The target is the Tetracyclin repressor-like C-terminal domain-containing protein from Streptomyces.

Target sequence: MEDTRLAFERATEGAEGSEQALYAMAGAYARLRSAHPETLLMQMQGYALVAATEAQGDDRIGKLVRAGWTRLWETVRLPLGADADEATAFLAHGMLINTLTVIGLPADCREAGR

Starting minibinder: SLKEKIKKMEKRLLEVYKKYGPPGPPYTKEEAALIAALIKKLIELGIAFKEGDEEAADKIVDEILEITEKLS

Predicted structure:
Amino acid sequence: MEDTRLAFERATEGAEGSEQALYAMAGAYARLRSAHPETLLMQMQGYALVAATEAQGDDRIGKLVRAGWTRLWETVRLPLGADADEATAFLAHGMLINTLTVIGLPADCREAGR
Amino acid sequence: SLKEKIKKMEKRLLEVYKKYGPPGPPYTKEEAALIAALIKKLIELGIAFKEGDEEAADKIVDEILEITEKLS
Repeated sequence: MEDTRLAFERATEGAEGSEQALYAMAGAYARLRSAHPETLLMQMQGYALVAATEAQGDDRIGKLVRAGWTRLWETVRLPLGADADEATAFLAHGMLINTLTVIGLPADCREAGR
Repeated sequence: SLKEKIKKMEKRLLEVYKKYGPPGPPYTKEEAALIAALIKKLIELGIAFKEGDEEAADKIVDEILEITEKLS
């Protein structure tokens, strides 16, 4: 998660406005996903572990994961004009793309065909 | 068709991720159980696709749609 956060920070350093920032972060995420596809499944399994432990009343792992998500969310929100809803939407789309990649449905090719 | 079901699943997953994604408070017991089940079914769907088992994939997508409805 820290590698993703750093990639977004680097990608947005030269961005002029929120549209360039969004494009830059989407490109950085696509490159990370292509370079380390094994990490995507591990992230999903980690999120499943958080949900399972919280269902049993144990929030220790959830606290750590949410702290990492909060740092990532802040990193995304700032270049998007500090808009909380845009940051949430961007990360939700990223989670969807990650999910589709893991199950064999690459979302980054949807508009360009497959 | 399976393609149409997958498109519906994609829309449902996005809404779930917006509602229950980061940052947020800890889940309730019921929410946490449904989210855990959802992720498990998504991993199982990936396995069915790798095996070329379209019947299993179709059934798993139906189960995913049911879970997302409960999370709505």

Every structure here, and every verdict on binding, is computed rather than measured.

## Variant 1

In the Y27F and I39F variant, the predicted interaction with the target is strengthened. The binder's loop residue 27 sheds its hydroxyl but keeps its backbone hydrogen bond to target Glu54. On helix 2, Phe39 meets target Met44, Tyr47 and Ala48 as isoleucine did, perhaps filling that nonpolar patch better. We cannot divide the credit, and both edits carry forward.

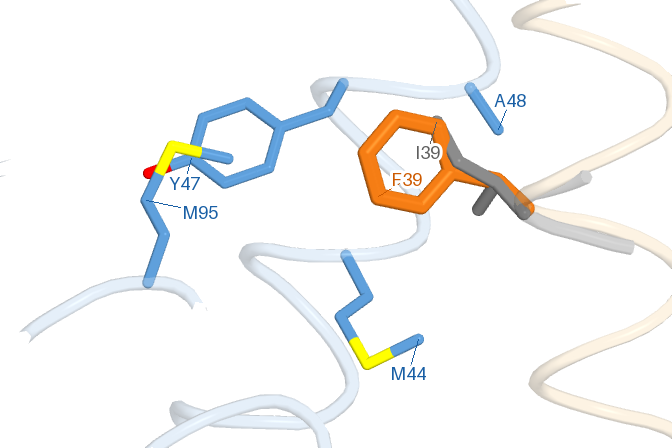
I39F beside Met44, Tyr47, Ala48 and Met95, with the old side chain gray, the new one orange and target residues blue. Each close-up shows one of several predicted models, with close polar atoms joined by dashes; the text counts only contacts that most of the models share.

## Variant 2

We compare E10M with F49V against the best design so far, and predicted binding is worse. Met10, on helix 1, keeps target Leu100 and adds Cys109. On helix 2, Val49 only grazes target Ile103 and Leu105, where phenylalanine rested, so valine may be too short. The binder's loop also loses contact with target Trp73.

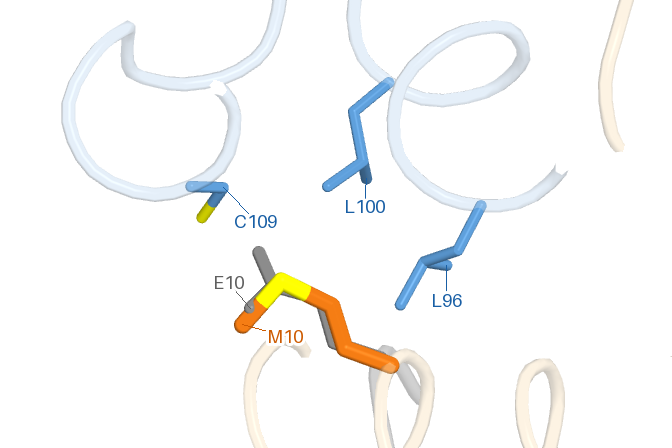
E10M with target Leu96, Leu100 and Cys109.

## Variant 3

With E10A and Y17L, the binder is expected to hold more loosely. Both sit on helix 1. Ala10 scarcely reaches target Leu100, which glutamate lay against. Leu17 retains target Ala92, Met95 and Leu96, but has no hydroxyl to replace tyrosine's hydrogen bond to Thr99. Either loss could matter.

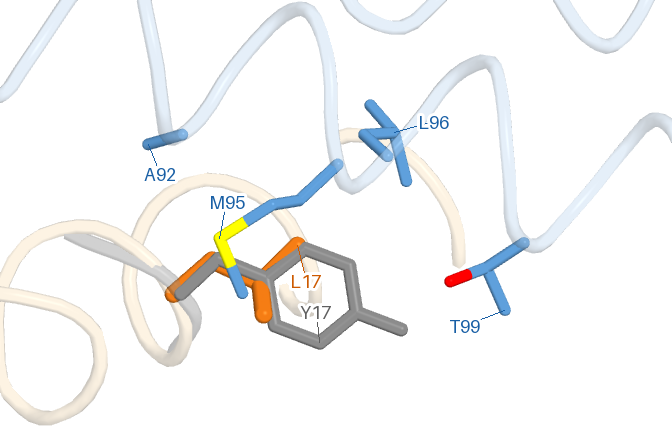
Y17L with target Ala92, Met95, Leu96 and Thr99.

## Variant 4

In the Y17L and P26E variant, the modelled interaction is greatly weakened. Again the bond to target Thr99 disappears. In the loop, Glu26 leans on target Arg66, which proline only brushed, but brings negative charge near Asp59. Repulsion or a floppier loop may compound the missing bond.

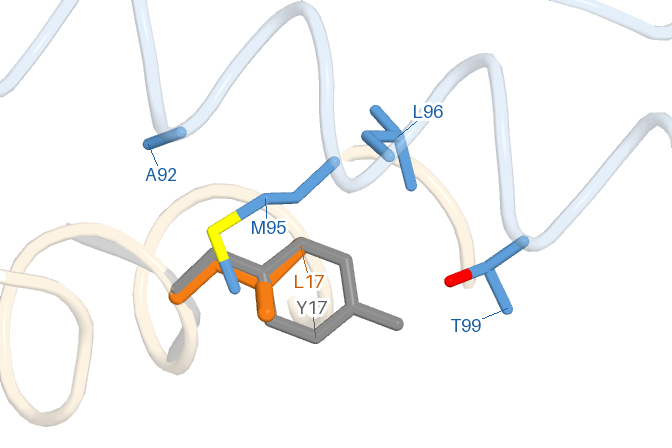
Y17L beside target Ala92, Met95, Leu96 and Thr99.

## Variant 5

Next come L13F and Y17R, and computed binding is judged far worse. The binder cannot be placed reliably, so we have no new contacts to read. Both original helix 1 residues touched target Leu96, and extra bulk or a charge may suit that greasy surface poorly.

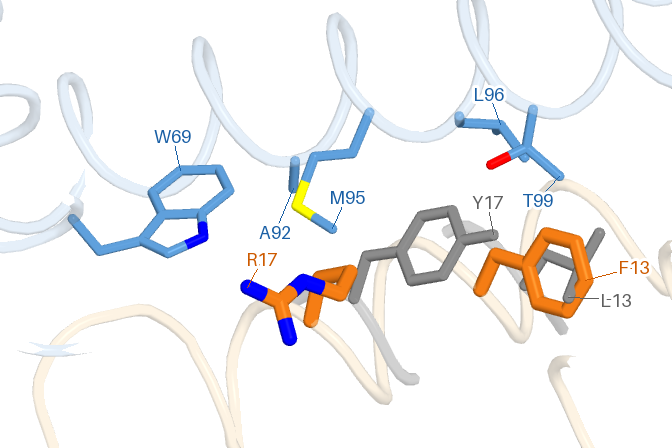
Y17R and L13F with target Trp69, Ala92, Met95, Leu96 and Thr99.

## Variant 6

With P23L and G46W, the prediction is a much looser binder. Loop residue Pro23 lay against target Trp73, while Gly46 on helix 2 just skimmed Ile103. There may be no room for tryptophan there, but without a trustworthy model of the complex, that is a guess.

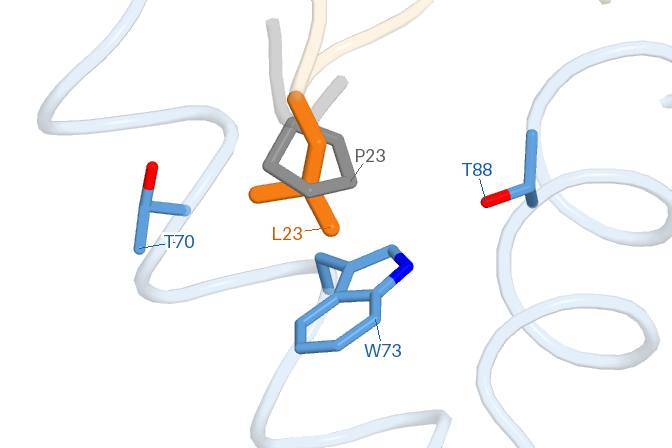
P23L with target Thr70, Trp73 and Thr88.

## Variant 7

In the F27V and A32L variant, the predicted interaction is weakened. Val27 loses the loop's backbone hydrogen bond to target Glu54 and finds no lasting partner. Leu32, on helix 2, meets the same target residues as alanine, Glu54 and Ala55. New packing farther along that helix apparently does not compensate.

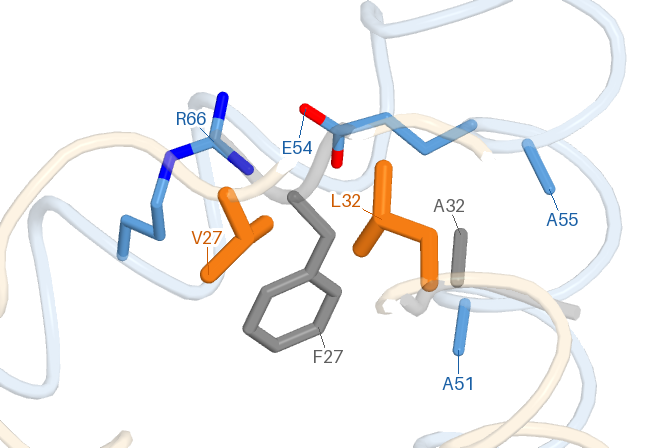
A32L and F27V with target Ala51, Glu54, Ala55 and Arg66.

## Variant 8

We set F49L against the best design so far, and predicted binding is better. On helix 2, Leu49 keeps target Leu105 but gives up Ile103, so the contacts alone do not explain the gain. Leucine may fit more comfortably than a rigid ring while reaching farther than valine. This edit carries forward.

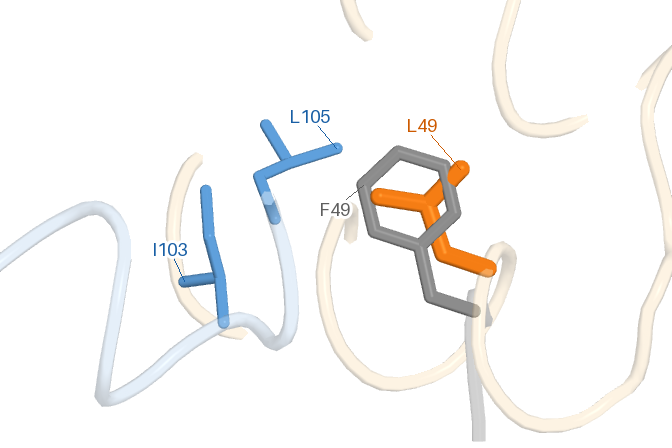
F49L with target Ile103 and Leu105.

## Variant 9

With K3E and A33P, expected binding is on par with the best design so far. Position 3, on helix 1, has no stable target partner with either charge. Position 33 only brushes target Ala55 before and after, and proline may be tolerated because it comes early in helix 2. Neither edit is kept.

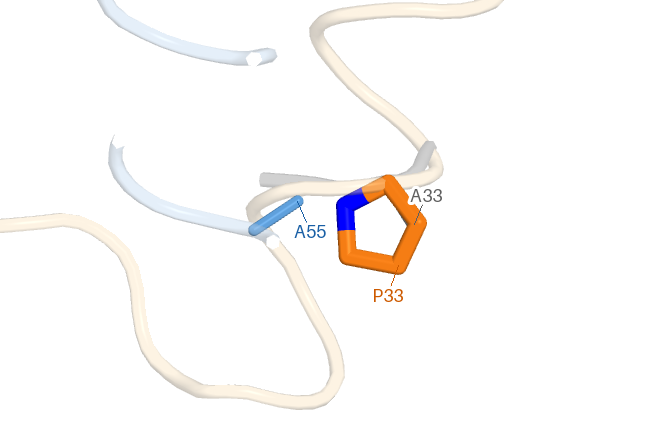
A33P with target Ala55.

## Variant 10

In the I6W and P22M variant, the computed interaction is greatly weakened. Trp6, on helix 1, touches target Leu105 just as isoleucine did. In the loop, Met22 lies against target Trp73 and Thr88, but loses Trp69 and the backbone hydrogen bond to Thr88. Proline's ring may shape the loop to meet both tryptophans, though bulk at position 6 could also hurt.

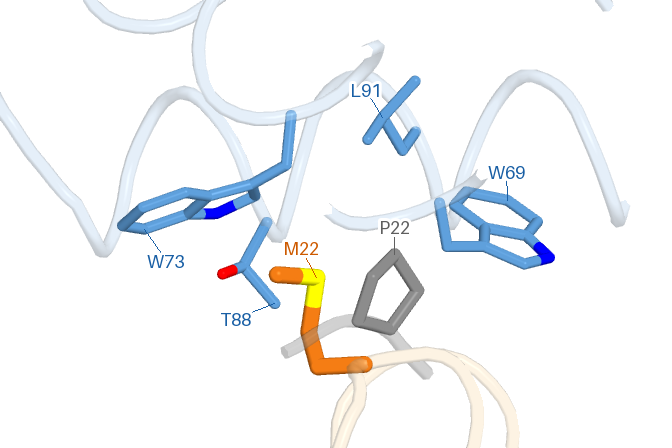
P22M with target Trp69, Trp73, Thr88 and Leu91.

## Variant 11

Now take P23V with G46A, whose predicted binding is judged worse. Val23 keeps target Trp73 and adds Thr70, while Ala46 presses against Val102 and Ile103. Yet the binder's Pro22 loses its bond to target Thr88, and its Phe39 loses Met44. Added contacts may come at the price of shifting established ones.

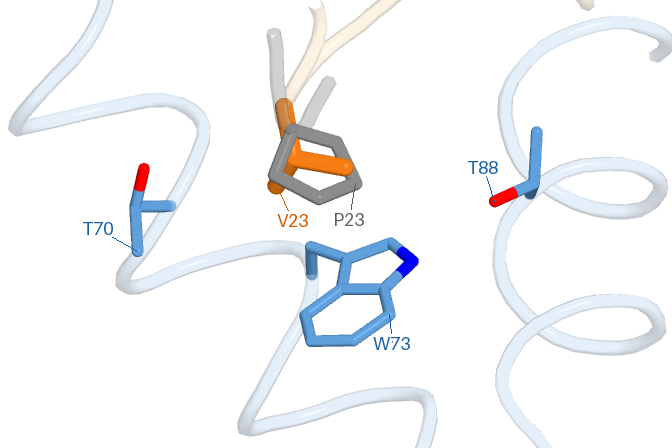
P23V with target Thr70, Trp73 and Thr88.

## Variant 12

With K3E alone, the binder is expected to hold about as tightly as before. Neither lysine nor glutamate engages the target steadily, which probably explains why reversing the charge matters so little. Lys3 stays.

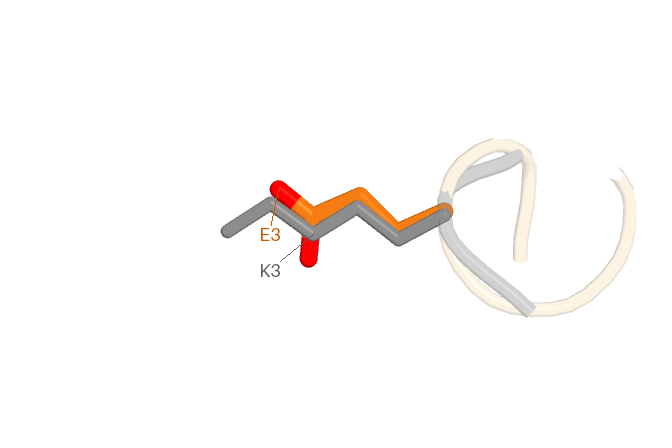
K3E, with no target residue near enough to draw.

## Variant 13

In the P26D and F27P variant, the predicted interaction is strengthened. Where Pro26 made only glancing contact, Asp26 forms salt bridges with target Lys63 and Arg66, which seem to outweigh nearby Asp59. Pro27 trades target Ala51 and the bond to Glu54 for packing against Arg66. The binder's Lys29 also gains target Gly57, and its Ile43 gains Leu41 and Gln45. Both edits carry forward.

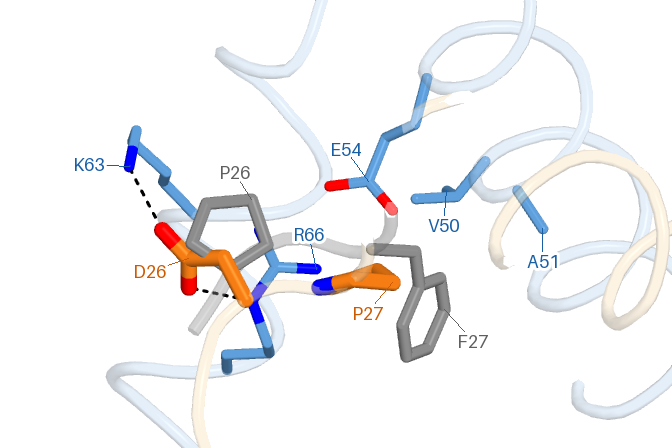
F27P and P26D with target Val50, Ala51, Glu54, Lys63 and Arg66.

## Variant 14

We compare P27F with A33P against the best design so far, and modelled binding is worse. Residue 27 moves from target Arg66 to Ala51 and Glu54, and Pro33 settles against Ala55. The binder's Asp26 escapes target Asp59 but loses its salt bridge to Lys63, while its Pro22 loses Trp73.

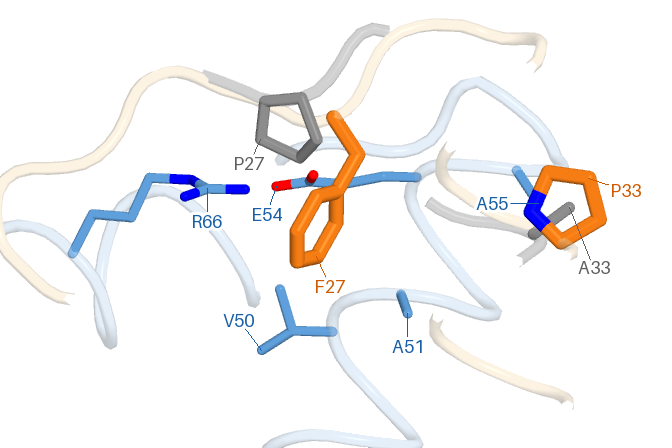
P27F and A33P with target Val50, Ala51, Glu54, Ala55 and Arg66.

## Variant 15

With P27F alone, the prediction is a looser binder. Phe27 only skims target Glu54 and Arg66, and neighbouring Asp26 loses its bridge to target Lys63 and its packing against Arg66. This isolates the value of Pro27, whose rigid backbone plausibly aims the aspartate at its partners.

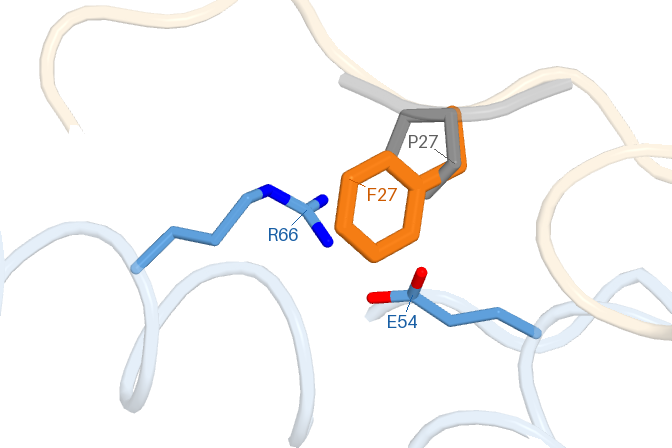
P27F with target Glu54 and Arg66.

## Variant 16

In the P27H and A32Y variant, the computed interaction is greatly weakened. His27 leaves target Arg66 and settles nowhere, while Tyr32 adds Ala51 and a hydrogen bond to Arg66. Meanwhile, the binder's Pro22 loses both target tryptophans and its bond to Thr88, suggesting that the loop is displaced.

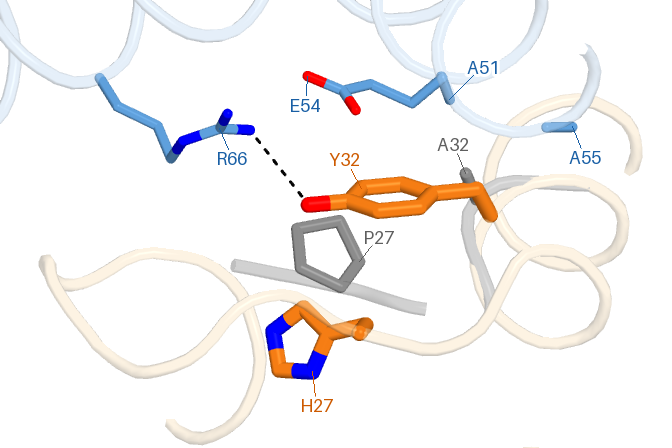
A32Y and P27H with target Ala51, Glu54, Ala55 and Arg66.

## What the predictions favor

The best design overall is variant 13. It differs from the start by P26D, Y27P, I39F and F49L, and is predicted to bind far better.

Final sequence: SLKEKIKKMEKRLLEVYKKYGPPGPDPTKEEAALIAALFKKLIELGIALKEGDEEAADKIVDEILEITEKLS

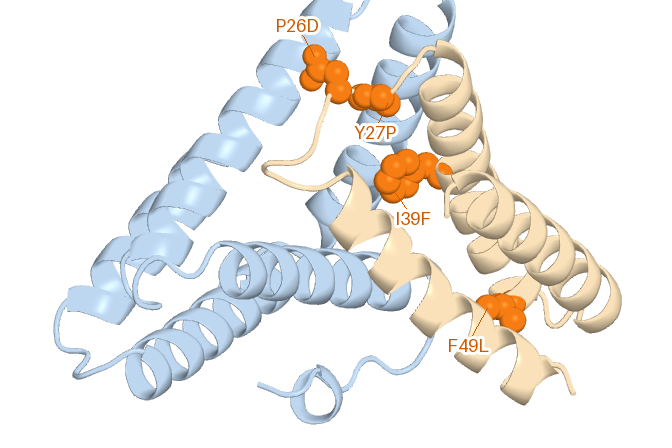
The final complex, with the target pale blue, the binder pale orange and side chains that differ from the start as orange spheres.

So what does this target want? The predictions favor two largely nonpolar helical faces. On the binder's helix 1, Leu13, Leu14 and Tyr17 cover the target around Ala92 and Leu96, with tyrosine also bonding to Thr99. On helix 2, aromatic Phe39 and aliphatic Leu42 and Ile43 gather around target Met44, and leucine is preferred to phenylalanine at 49, beside target Leu105.

Between the helices, they favor a proline-rich loop: Pro22 and Pro23 against the target's tryptophans, and Asp26, supported by Pro27, facing target Lys63 and Arg66.

They argue against replacing the binder's Pro27. More tentatively, since those edits came in pairs, they disfavor replacing Tyr17, Pro22 or Pro23, enlarging Ala32 or Gly46, and shrinking position 49 to valine.